Edits to a nanobody directed at a Bacteroidota stress responsive protein

The target was a stress responsive protein from Bacteroidota, or possibly one domain of it: MVKHVVMWRFKDEANGNTKSENIKKTIEILQSLKGKIETLSSLETGENFNPSEAAFDLVLITTHPDKEGLDAYQTHPDHKEAGAFIGSVVSERVVTDFEF

The starting binder was a nanobody, numbered sequentially along its chain: QVQLVESGGGSVQAGGSLRLSCAASGNLSNAVAMGWFRQGPGKEREGVASILIRSGFRYYTDSVKGRFTISQDNAKNTIYLQMNSLKPEDTAMYFCAGLFDRDEDGNSYDVEEYWGRGTQVTVSS

All structures and outcomes described here were predicted by computation, and none was tested experimentally.

In round 1, the F57Y variant, edited in CDR2, looked like a worse binder than the starting design in the predictions. F57 had rested against target helix residues E28, I29 and S32, whereas Y57 met target K25 and F85 in a different binding pose. The added hydroxyl may have been hard to accommodate at the original, partly hydrophobic site. F57 was retained.

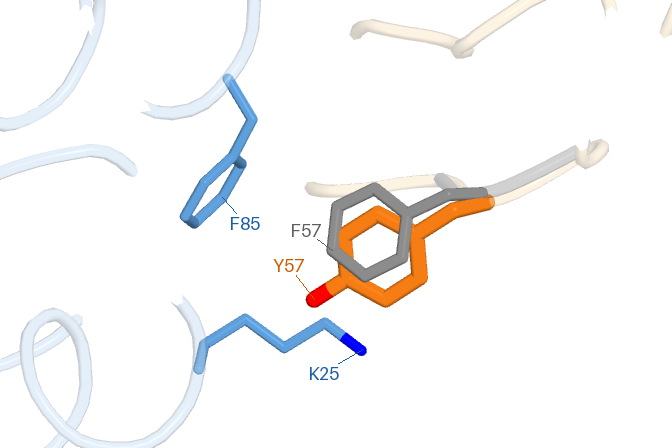
F57Y with target K25 and F85, the old binder laid onto the new pose; close-ups show the old side chain in gray, the new in orange and target residues in blue. In every panel, a dashed line is a polar contact in that particular model; only those that persist from model to model count as bonds in the text.

Round 2 tested V111T in CDR3 and gave a predicted gain in affinity. Both side chains touched target S88, while binder L99 moved from target N15 to S88. Threonine keeps the branched shape of valine but replaces a methyl with a hydroxyl, which plausibly suited a serine neighbor. This variant became the best design so far.

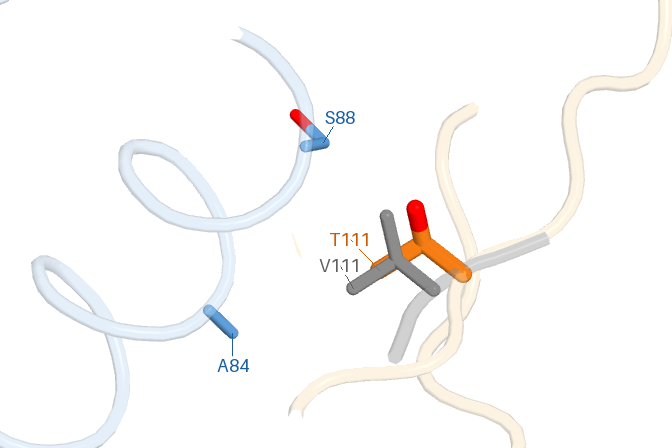
V111T with target A84 and S88.

With Y59T in CDR2, in round 3, the binder's modelled hold on the target was much weaker. The tyrosine had lain against target K25 and E28, which the short threonine only grazed. Binder T111 also lost target S88, and binder E113 lost a hydrogen bond to the backbone of target N15. The ring probably supplied the reach needed to cover the long side chains of this helix, and it was retained.

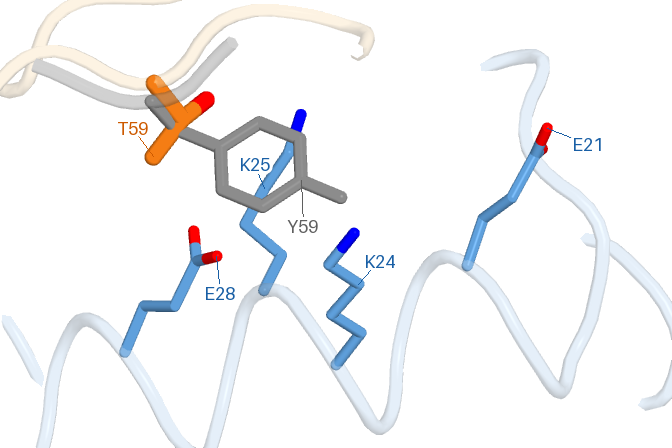
Y59T with target E21, K24, K25 and E28.

In round 4, E113L in CDR3 was predicted to weaken binding greatly. The glutamate had touched target loop residue N15 and hydrogen-bonded to its backbone. Leucine, whose side chain cannot make that bond, found no stable contact, and the pose changed. The edit was set aside.

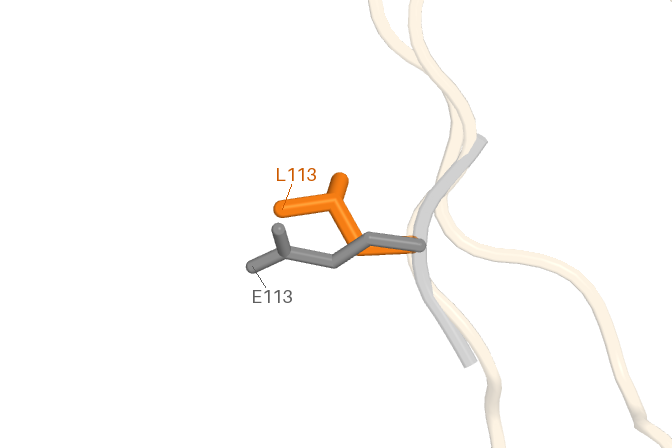
E113L, the old binder laid onto the new pose, with no target residue close enough to draw.

In silico, the round 5 edit, D101E in CDR3, raised affinity. Glutamate carries the same charge on a slightly longer chain, but both residues only brushed target A84, so the contacts did not explain the gain. D101E joined V111T in the best design so far.

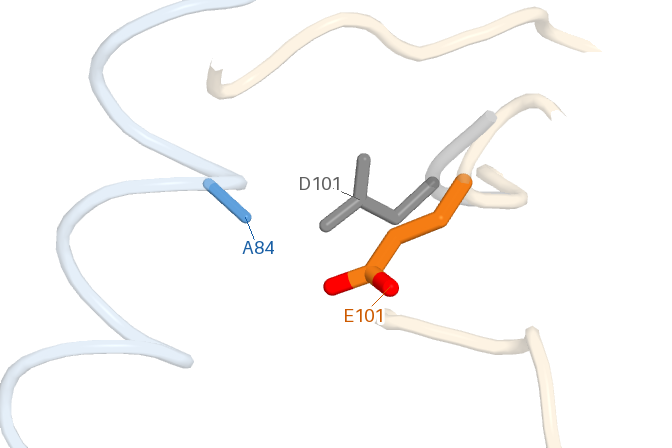
D101E with target A84.

The L52F+F57Y variant of round 6, with both edits in CDR2, was predicted to be a worse binder than the best design so far. F52 kept the leucine's contacts with target I29 and E81 and added F85. Y57 this time stayed against target E28, I29 and S32 and hydrogen-bonded to E28, while binder Y59 gained target K24. More contact thus did not mean a better design. Neither edit could be blamed alone, although F57Y had already fared poorly by itself, and both were dropped.

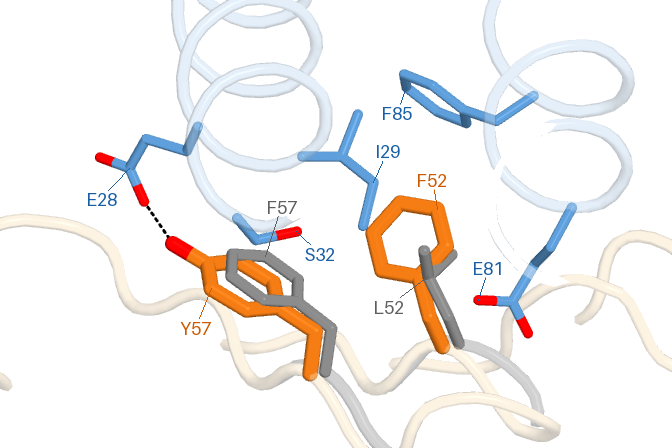
L52F+F57Y with target E28, I29, S32, E81 and F85.

Round 7 tested Y109L in CDR3 and gave essentially no change in computed affinity. The tyrosine had covered target helix residues G83 and A84, whereas leucine only skimmed A84. Giving up this packing cost little, suggesting that it contributed little. Y109 stayed.

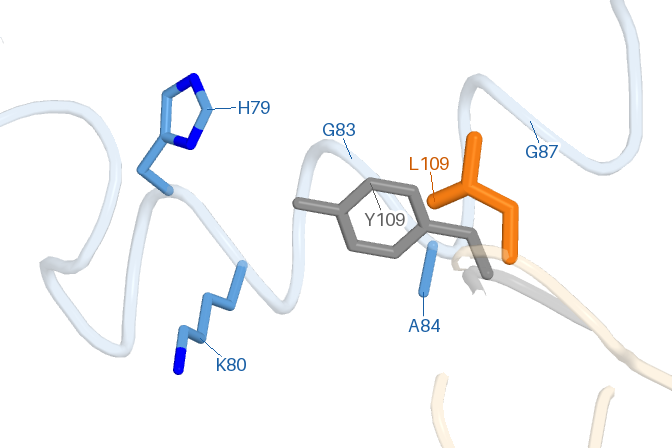
Y109L with target H79, K80, G83, A84 and G87.

With L99Y in CDR3, in round 8, the predicted hold on the target was far weaker. L99 had sat against target F85 and S88, but the variant could not be placed reliably, leaving its contacts uncertain. A larger, rigid ring may not have fitted against this helix. Leucine was kept.

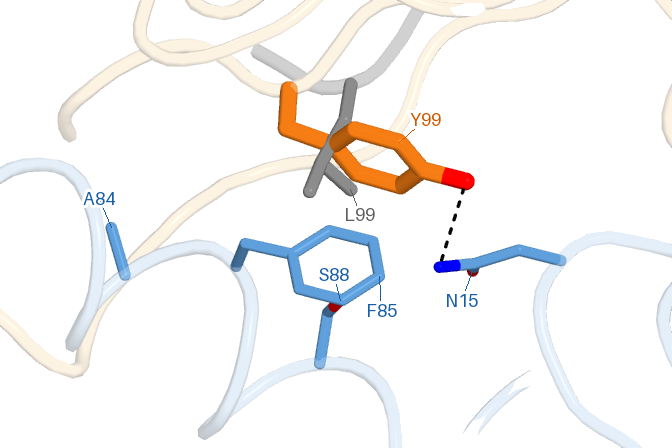
L99Y with target N15, A84, F85 and S88.

In round 9, V32L+E113L, in CDR1 and CDR3 respectively, was predicted to strengthen binding. L32 kept the valine's contacts with target A84 and F85 and also reached E81. L113 lay against target N15 without the former hydrogen bond. Elsewhere, binder Y59 gained target K24, and binder L99 moved from target F85 and S88 to N15. The longer residue at 32 may have steadied a pose in which L113 was acceptable. However, V32L was never tried alone, and D101E had been added since round 4, so the credit could not be assigned. Both edits were carried forward.

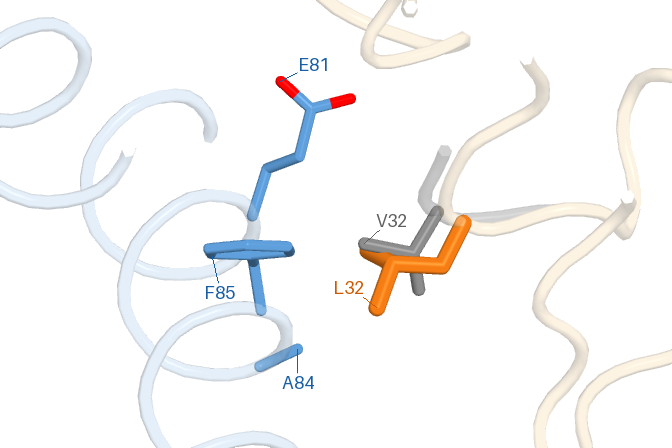
V32L with target E81, A84 and F85.

The round 10 edit, R54L in CDR2, did not appreciably alter modelled affinity. Arginine had formed a salt bridge with target D78 and a hydrogen bond to the backbone of P77. Leucine lost both, but still touched target P77 and E81 and kept the hydrogen bond from its own backbone to E81. The charge pair therefore seemed dispensable, as exposed salt bridges often are. R54 remained.

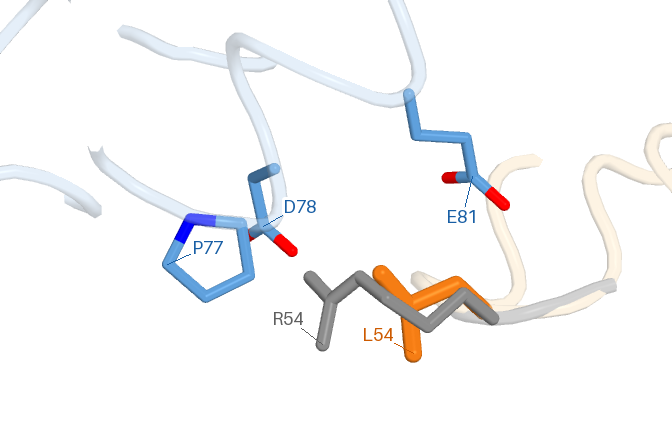
R54L with target P77, D78 and E81.

In round 11, the A31I variant, edited in CDR1, looked in the predictions like a better binder than the best design so far. Neither residue made a lasting contact with the target, and binder framework residue W115 lost its contact with target G16, so the contacts offered no explanation. An indirect effect on the shape of CDR1 was possible. The edit was adopted.

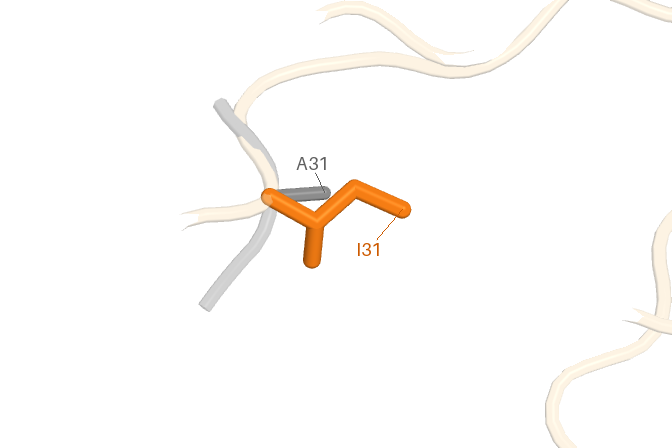
A31I, with no target residue close enough to draw.

Round 12 tested E101W in CDR3 and gave a large predicted loss in affinity. Glutamate had lightly touched target A84, while tryptophan made no consistent contact. Binder R54 also lost its packing against target D78, and binder Y109 against A84. Adding bulk or removing the negative charge may have disturbed how the loop sat. E101 was retained.

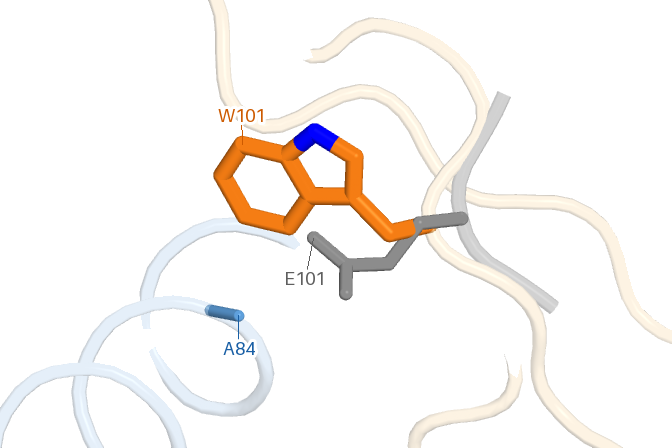
E101W with target A84.

With R54F in round 13, the binder's computed hold on the target was about the same. Like leucine at this CDR2 position, phenylalanine gave up the salt bridge with target D78, lay against P77 and E81, and preserved the backbone hydrogen bond to E81. Nonpolar contact could apparently stand in for the charge pair, but it brought no advantage, and R54 stayed.

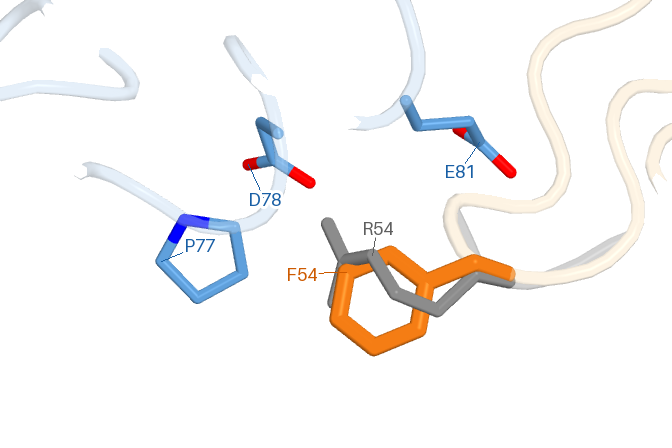
R54F with target P77, D78 and E81.

In round 14, Y109F in CDR3 was expected to leave binding essentially unchanged. Both rings lay over target G83, A84 and G87, small residues that leave a fairly flat helix surface. The hydroxyl appeared unnecessary, consistent with the earlier tolerance of leucine. The edit was not adopted.

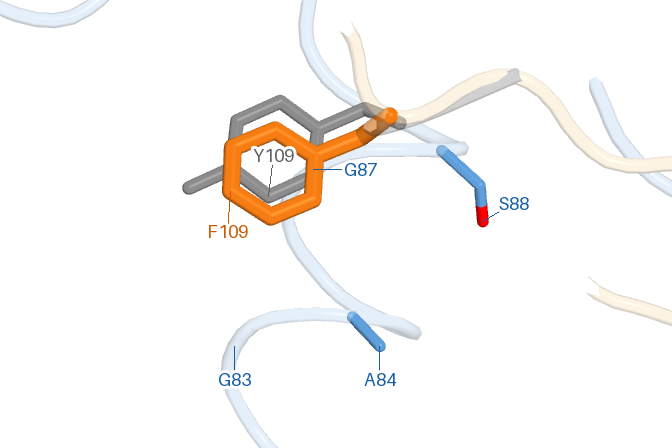
Y109F with target G83, A84, G87 and S88.

In silico, the round 15 edit, Y59K in CDR2, lowered affinity sharply. By this stage Y59 hydrogen-bonded to target E21 and lay along K24, K25 and E28. No reliable binding arrangement emerged for the variant. Lysine removed the ring and would have brought a positive charge near two target lysines, which may have outweighed any attraction to the glutamates. The edit was discarded.

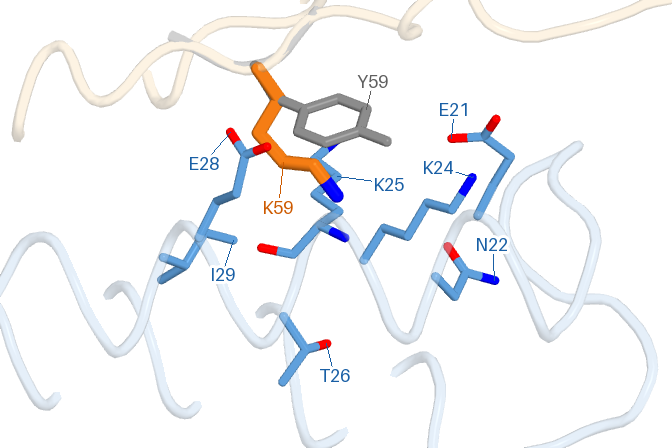
Y59K, the variant laid onto the earlier design's pose, with target E21, N22, K24, K25, T26, E28 and I29.

The F57L variant of round 16, edited in CDR2, was modelled as a poorer binder than the best design so far. Leucine kept the contacts with target I29 and S32 but no longer reached E28. Together with the tyrosine results, this suggested that the site preferred a broad ring without a polar tip. F57 was kept.

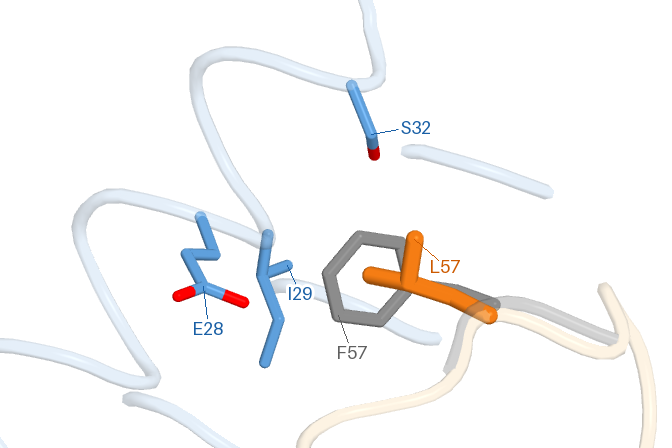
F57L with target E28, I29 and S32.

Round 17 tested Y59F in CDR2 and gave a predicted loss in affinity. Phenylalanine preserved the packing against target K24, K25 and E28 but could not hydrogen-bond to E21. The loss was milder than those seen with threonine or lysine, suggesting that ring and hydroxyl both contributed. Y59 was retained.

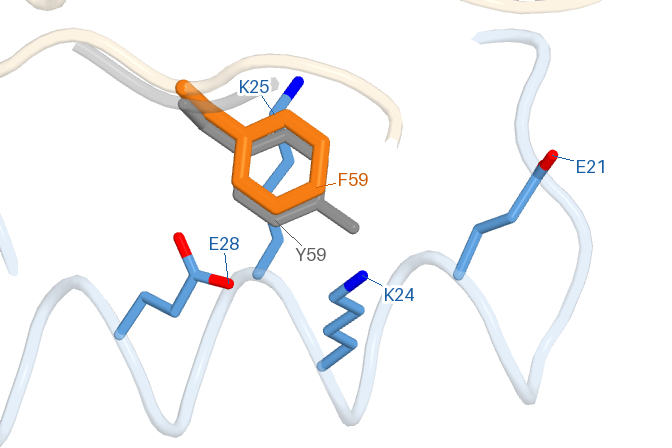
Y59F with target E21, K24, K25 and E28.

The best design overall carried A31I+V32L+D101E+V111T+E113L. It was predicted to bind far better than the starting design, and its interface was modelled with confidence.

Its sequence was: QVQLVESGGGSVQAGGSLRLSCAASGNLSNILAMGWFRQGPGKEREGVASILIRSGFRYYTDSVKGRFTISQDNAKNTIYLQMNSLKPEDTAMYFCAGLFERDEDGNSYDTELYWGRGTQVTVSS

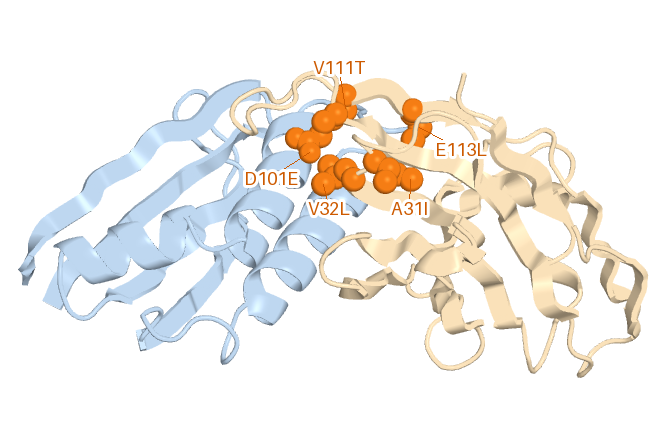
The final complex, with the target in pale blue, the binder in pale orange and the side chains that differ from the start as orange spheres.

Taken together, the predictions favored a binder that covered two helical stretches of the target and the loop from N15 to N17. Against the stretch from target E21 to S32, they favored aromatic residues in CDR2: tyrosine at 59, for its ring and its hydrogen bond, and phenylalanine at 57. The final model also placed polar pairs there that no edit probed, joining binder S50, D62 and K65 to target K25, K24 and E28, respectively. Against the stretch from target P77 to S88 and the loop, they favored leucine at binder position 99, threonine at 111, which in the final model also hydrogen-bonded to target N15, and leucines introduced together at 32 and 113. Binder I31 and E101 were preferred despite little or no direct contact. Binder position 109 tolerated leucine or phenylalanine, as did 54, whose backbone bond to target E81 persisted with both. The changes to avoid, according to the predictions, were threonine, lysine or phenylalanine at 59, leucine at 57, tyrosine at 57 with or without L52F, bulky aromatics at 99 or 101, and E113L on its own.